The target was an OB-fold nucleic acid binding domain protein from an unclassified Methanothrix, possibly just one domain of it: MRNIGYEGKMVVIEGIIETECPSGCWFIVNDDTGSIYVDILPSNFVIPQKRGEDAKVYGEVVIKDGDPMIIGKMVKISGEIYQ

The starting binder was a nanobody: EVQLLESGGGLVQAGDSLRLSCAASGRTSSIYYSGWFRQAPGKEREFVAAIKWSDGSTYYADSVKGRFTISRDNAKNTVYLQMNSLKPEDTAIYYCAASNYPTFVGKTEEEVYNYWGQGTQVTVSS

Modelled complex:
Amino acid sequence: MRNIGYEGKMVVIEGIIETECPSGCWFIVNDDTGSIYVDILPSNFVIPQKRGEDAKVYGEVVIKDGDPMIIGKMVKISGEIYQ
Amino acid sequence: EVQLLESGGGLVQAGDSLRLSCAASGRTSSIYYSGWFRQAPGKEREFVAAIKWSDGSTYYADSVKGRFTISRDNAKNTVYLQMNSLKPEDTAIYYCAASNYPTFVGKTEEEVYNYWGQGTQVTVSS
Repeated sequence: MRNIGYEGKMVVIEGIIETECPSGCWFIVNDDTGSIYVDILPSNFVIPQKRGEDAKVYGEVVIKDGDPMIIGKMVKISGEIYQ
Repeated sequence: EVQLLESGGGLVQAGDSLRLSCAASGRTSSIYYSGWFRQAPGKEREFVAAIKWSDGSTYYADSVKGRFTISRDNAKNTVYLQMNSLKPEDTAIYYCAASNYPTFVGKTEEEVYNYWGQGTQVTVSS
């Protein structure tokens, strides 16, 4: 994801789920500009295994280990909302 | 795509040093970071160390910090794991892994590594 925004900003991102935690507590979203790590464990929900599907993610930008990531607050996949 | 080949494993005594190598071939320009994982008999595979290819940033598991050093030779597309002060609990199959995802955040998670070597055995006797 190019130009994801600054740390602390609330954003909505969209892309393909490339890989995810077996329990659904984090995942990587990829689009034609890059990839970003989304952690949803802090928000106390999980998603099912949806590798290859489009996801829309609402969350907060955080910088970890020099790279941006998202603390996911809501995830929408195929019309289903997880939060 | 990318092939990874580990070498340098073997049998050593406690306190010895050993250097593992991981040669990358194929579409190596797509690699964002490399890592080492290990799996001891009867245990789940665990993260050991990672290195970001662009700037050489490193991260280590607490159990190896101060004893192991991950490094990279850009010219040879080879990643090394220098293992010093080896202990019997370091006995494991060591796997080299690489990721083309442009995020170092997930570096300790097996699931973000797209490419894996076959593994090389390291055995540390007391």

Residues are numbered sequentially along each chain, not by an antibody scheme. The site combined a strand surface, including the target's E18, T19, W26, I28, S35, Y37, D39, K64 and D67, with loop residues such as E20, P22 and D65. It thus offered aromatic and aliphatic side chains among several acids.

The nanobody bound in the model mainly through CDR3. Its Y101 lay against the target's E18, T19 and I28, its V105 against Y37 and neighbouring residues, and its E109, E111 and V112 around W26. Binder K52 and K107 formed salt bridges with target D67 and D65, respectively.

All structures and effects here came from comparing computed models, and none was measured. Each mutant was judged against its parent, the best design up to that point.

The first mutant, Y101W in CDR3, underperformed the starting design in silico. The tyrosine had rested on the target's E18, T19 and I28, whereas with tryptophan the model could not place the binder reliably. The larger ring may have been a poor fit for that surface, though there were no dependable new contacts to confirm this.

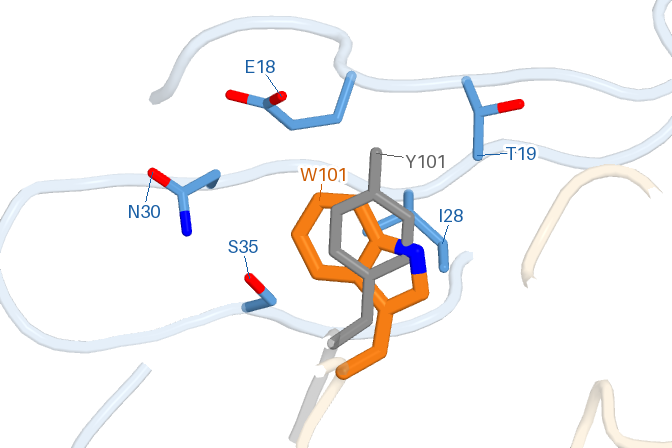
Y101W is shown near target E18, T19 and I28, with the old side chain in gray, the new one in orange and the target's residues in blue. Only one of the repeated predictions is pictured each time, with dashes for its possible hydrogen bonds; a bond that most other predictions lack is treated as absent in the text.

T103A with E111L was predicted to be harmful. Binder T103 had only grazed the target's I28, Y37, D67 and P68, while E111 had made a backbone hydrogen bond to T19 and packed against P22 and W26. The mutant had no trustworthy pose. Both mutations replaced a polar side chain with a nonpolar one, and either could have been responsible.

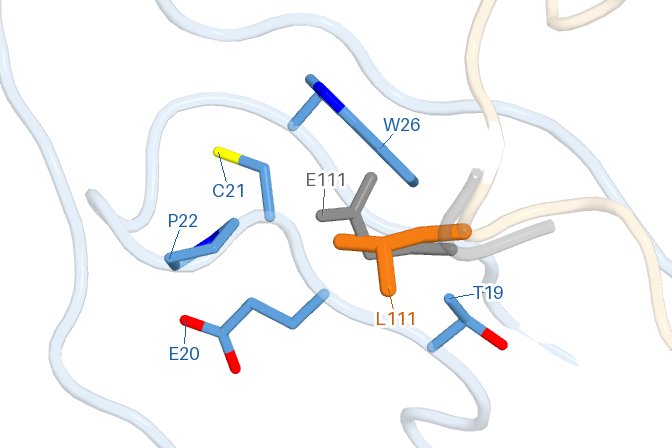
E111L is shown with target T19, E20, C21, P22 and W26.

E111D scored about level with the parent and was not kept. The shorter aspartate retained the backbone hydrogen bond to target T19 and the packing on W26, but no longer reached P22. With the charge unchanged, that lost contact appeared to matter little.

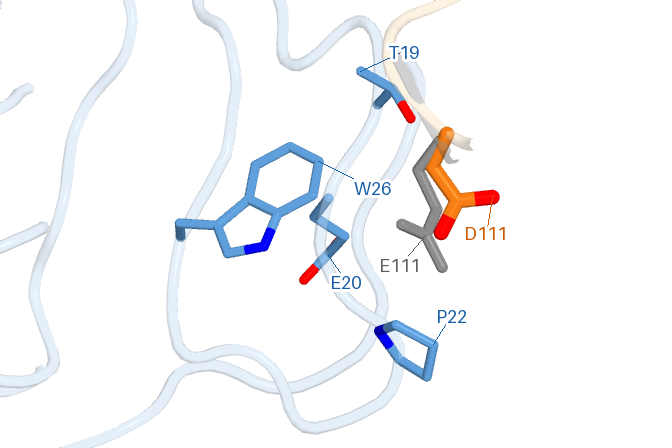
E111D is shown beside target T19, E20, P22 and W26.

The model found V105A harmless, though no improvement, so valine stayed. It had packed against the target's Y37, K64, D67 and M69. Alanine kept only Y37 and M69, while binder K107 gained packing on target D65. Either the valine's extra reach contributed little or the new contact made up for it.

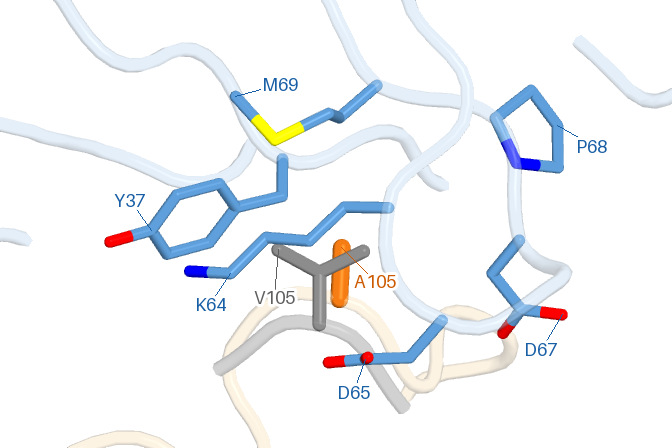
V105A is shown among target Y37, K64, D65, D67, P68 and M69.

Y101H together with G106S made the nanobody less likely to bind, by the model. The pair put a smaller, more polar ring where tyrosine had covered target E18, T19 and I28, and added a side chain to a glycine that had just brushed Y37. No reliable pose emerged. A second poor result at binder position 101 hinted that tyrosine suited it, but G106S could equally have been at fault.

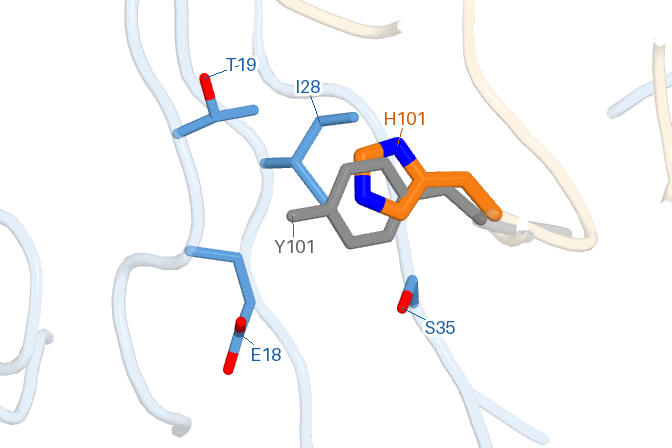
Y101H, laid onto the parent's pose, is shown with target E18, T19, I28 and S35.

F104S outperformed the starting design in silico and became the parent. The phenylalanine had contributed only a backbone hydrogen bond to target D67. Serine kept that bond, added another to D67 and packed against D65, although binder K52 lost its salt bridge to D67. A small hydroxyl side chain plausibly suited these acids better than a large nonpolar ring that had found nothing to pack against.

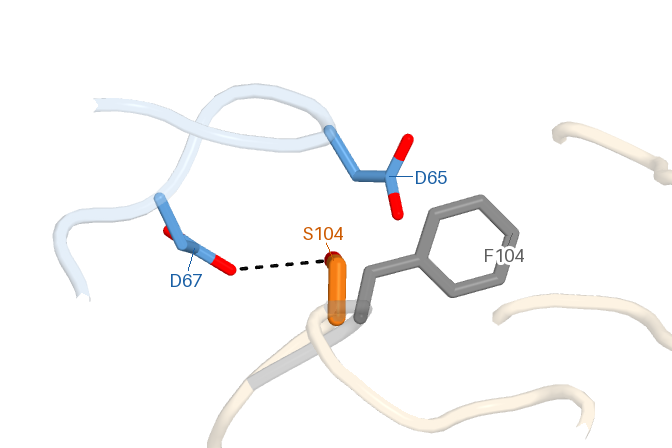
F104S is shown next to target D65 and D67.

The combination of S104H and G106Y scored far below the new parent. It removed the serine that had hydrogen bonded to target D67 and put a tyrosine in place of the glycine near Y37. The model no longer settled on a binding pose. Two added rings so close together might have crowded the loop, but their effects could not be separated.

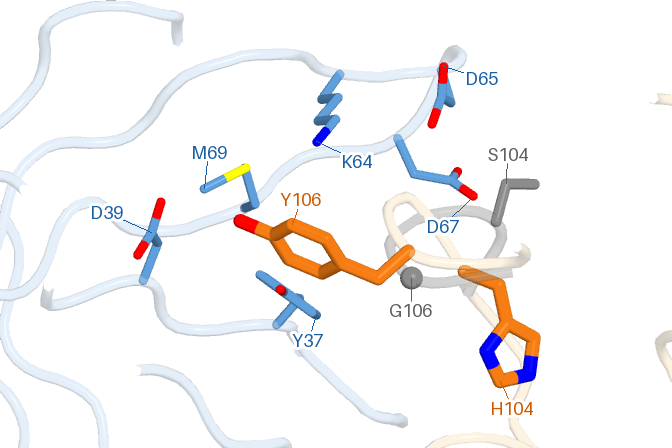
S104H and G106Y, laid onto the parent's pose, are shown with target Y37, D39, K64, D65, D67 and M69.

K52R, in CDR2, was predicted to be harmful. The lysine had no consistent target contact in this parent, whereas arginine formed a salt bridge with D67 and a hydrogen bond to the backbone of D65. These favorable-looking contacts did not explain the result, a reminder that an added salt bridge need not improve a design.

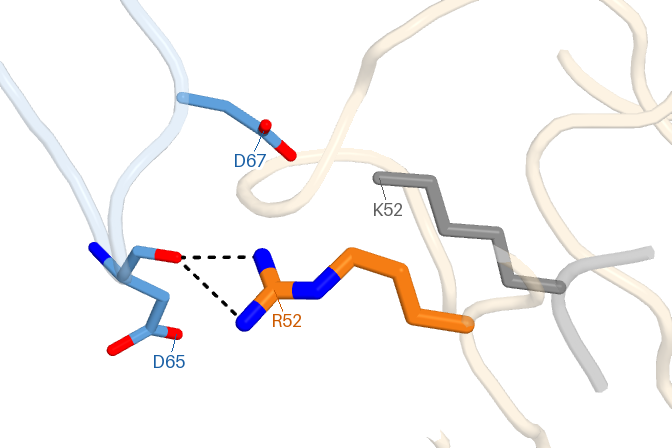
K52R is shown with target D65 and D67.

With G106R and E111Q, the nanobody scored above its parent, and both mutations were carried forward. Where glycine had hardly met target Y37, arginine packed against W26 and Y37, hydrogen bonded to Y37 and formed a salt bridge with D39. Arginine suits such a spot because its long side chain can lie along aromatic rings while its charged tip reaches an acid. Glutamine kept the glutamate's contacts with target T19, P22 and W26, but removed a negative charge near E20.

The rest of the interface also adjusted. Binder Y101 gained a hydrogen bond to target E18, E109 gained one to W26, and T103 packed on Y37. Meanwhile, binder S104 lost its hydrogen bonds to D67, and V105 lost contact with M69. The predicted gain belonged to the pair, since neither mutation was made alone.

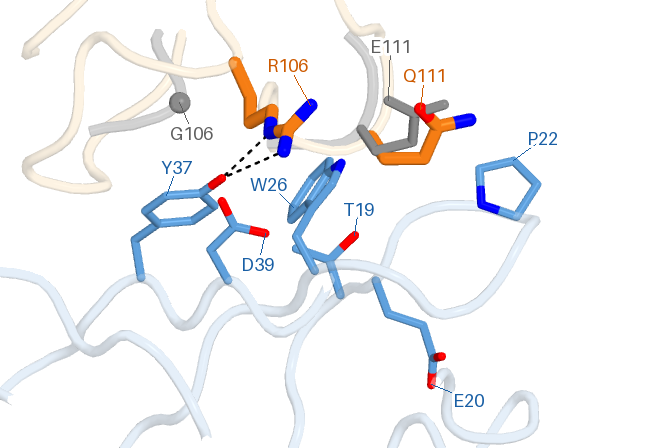
G106R and E111Q are shown with target T19, E20, P22, W26, Y37 and D39.

V112I was predicted to be helpful and joined the parent. By this stage the valine made only glancing contact with target W26, and isoleucine packed against both W26 and I28. One extra carbon apparently let the side chain fill the space over this hydrophobic patch.

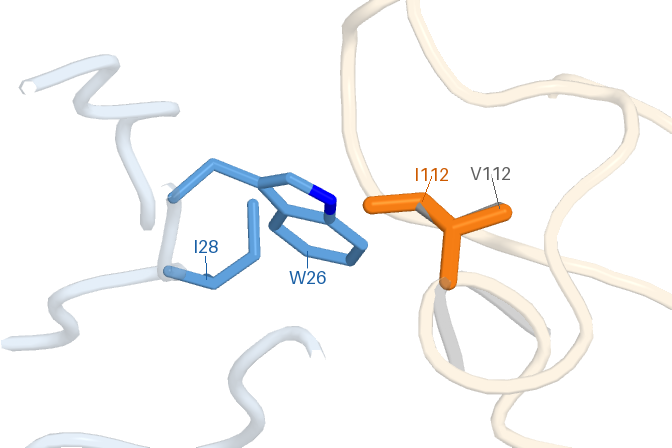
V112I is shown with target W26 and I28.

Restoring two starting residues, through S104F and Q111E, gave a mutant that underperformed in silico. The serine had been only lightly touching target D65 and D67, and phenylalanine made no lasting contact. Glutamate kept the glutamine's contacts and also packed against target E20, bringing like charges together. Charge repulsion or the unpartnered ring could have accounted for the decline.

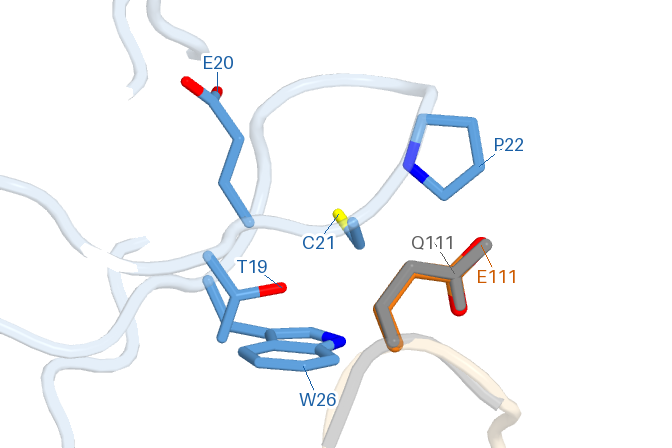
Q111E is shown with target T19, E20, C21, P22 and W26.

K52R paired with Q111E was much less likely to bind than the parent, by the model. The lysine had only skimmed target D65, and arginine again bonded to that residue's backbone and formed a salt bridge with D67. Binder position 111 kept its contacts, but E109 stopped packing on target W26. That loss and the restored negative charge may have contributed, and the arginine's new bonds evidently did not compensate.

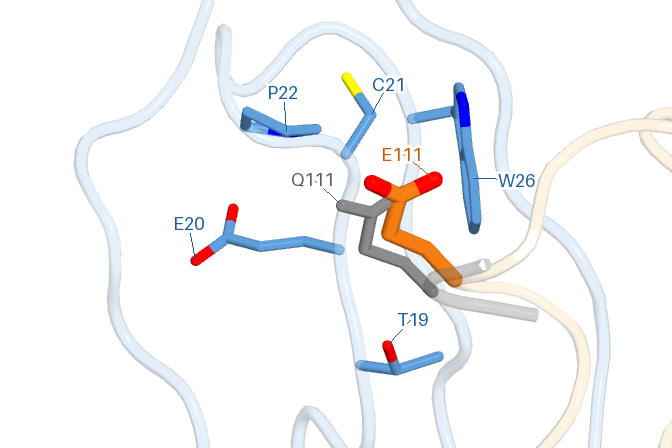
Q111E is shown beside target T19, E20, C21, P22 and W26.

Y33A, in CDR1, combined with Q111E scored far below the parent. Neither tyrosine nor alanine at binder position 33 held a contact with the target, and position 111 kept the same partners. Binder K52 even gained bonds to target D65 and D67, and S104 gained one to D65. The contacts therefore did not account for the drop. The tyrosine may have supported the binder's own loops, or the glutamate's charge may have been the problem.

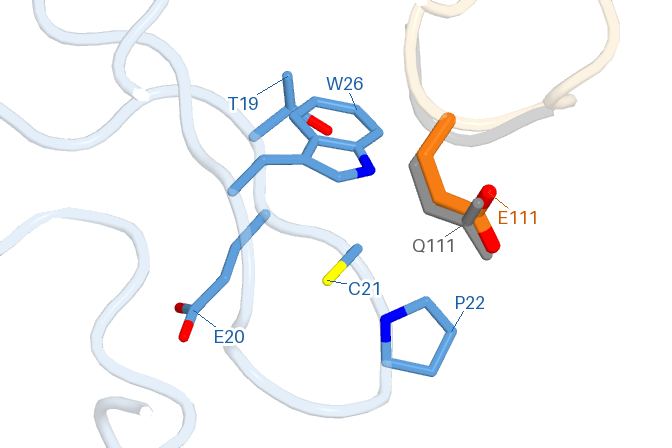
Target T19, E20, C21, P22 and W26 are drawn around Q111E.

The mutant carrying Q111N and I112V underperformed by a wide margin in silico. Asparagine kept the backbone hydrogen bond to target T19 and the packing on W26, and added a bond to the backbone of E20, but lost P22. Valine still reached W26 but lost I28. Elsewhere, binder Y32 lost a hydrogen bond to target D67, while K52 and S104 gained bonds in that acidic region. Reduced packing was a plausible cause, consistent with the earlier benefit of V112I, though the asparagine's share was unknown.

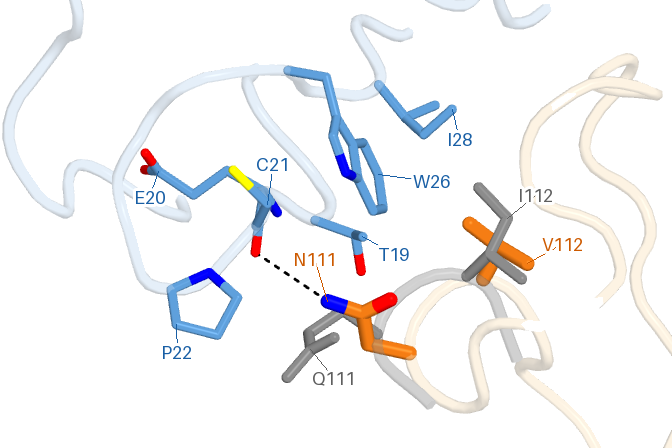
Q111N and I112V are shown with target T19, E20, C21, P22, W26 and I28.

E109S with Q111E was predicted to be very harmful. Binder E109 had both packed against target W26 and hydrogen bonded to it, whereas the short serine scarcely reached the ring. Position 111 again kept its contacts, and binder K52 gained a salt bridge with target D67. The weaker hold on W26 was a likely factor, but it could not be separated from the effect of Q111E.

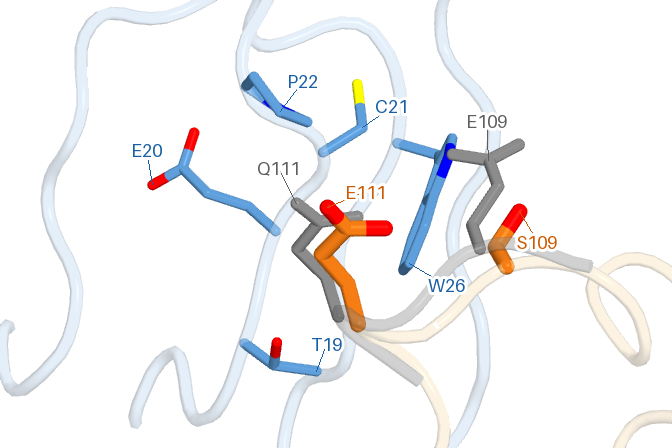
Q111E, from the mutant that also carried E109S, is shown with target T19, E20, C21, P22 and W26.

K52R alone scored below the parent. Like the lysine, this arginine only brushed target D65, and binder S104 gained a hydrogen bond to that residue, so the contacts offered no clear reason. The decline was smaller than when Q111E had accompanied K52R in the same parent. This suggested that glutamate at binder position 111 carried a cost of its own.

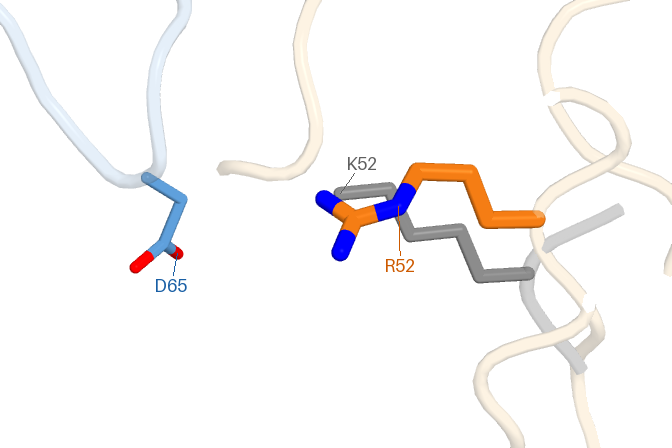
K52R is shown with target D65.

The best design overall carried F104S, G106R, E111Q and V112I. It scored far above the starting nanobody, and its interface was predicted with moderate confidence: EVQLLESGGGLVQAGDSLRLSCAASGRTSSIYYSGWFRQAPGKEREFVAAIKWSDGSTYYADSVKGRFTISRDNAKNTVYLQMNSLKPEDTAIYYCAASNYPTSVRKTEEQIYNYWGQGTQVTVSS

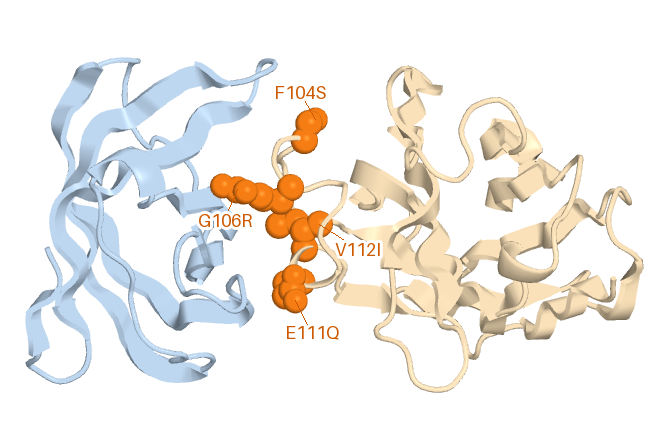
The whole final complex is shown with the target in pale blue, the binder in pale orange and the side chains that differ from the start as orange spheres.

For this target, the predictions favored a CDR3 that covered W26, I28 and Y37 while accommodating the surrounding acids. Binder I112 supplied hydrophobic packing on target W26 and I28, and did better than valine. Binder R106 spanned W26 and Y37 and paired with D39, while E109 packed on and hydrogen bonded to W26. Neutral glutamine appeared preferable at binder position 111, against target T19, P22 and W26 and near the acidic E20. Tyrosine remained the choice at 101, over target E18, T19, I28 and S35. Binder T103 and V105 lay on target Y37, although alanine had been tolerated at 105.

Near target D65 and D67, the model preferred a small polar serine at binder position 104, with binder Y32 providing a hydrogen bond to D67. The predictions argued against tryptophan at 101, arginine at 52 and bulky rings at 104. On the less certain evidence of paired mutations, they also disfavored restoring the negative charge at 111 or shortening the side chain at 109. Extra polar contacts to target D65 and D67 repeatedly appeared in lower-scoring mutants, so they were a poor guide to predicted binding on their own.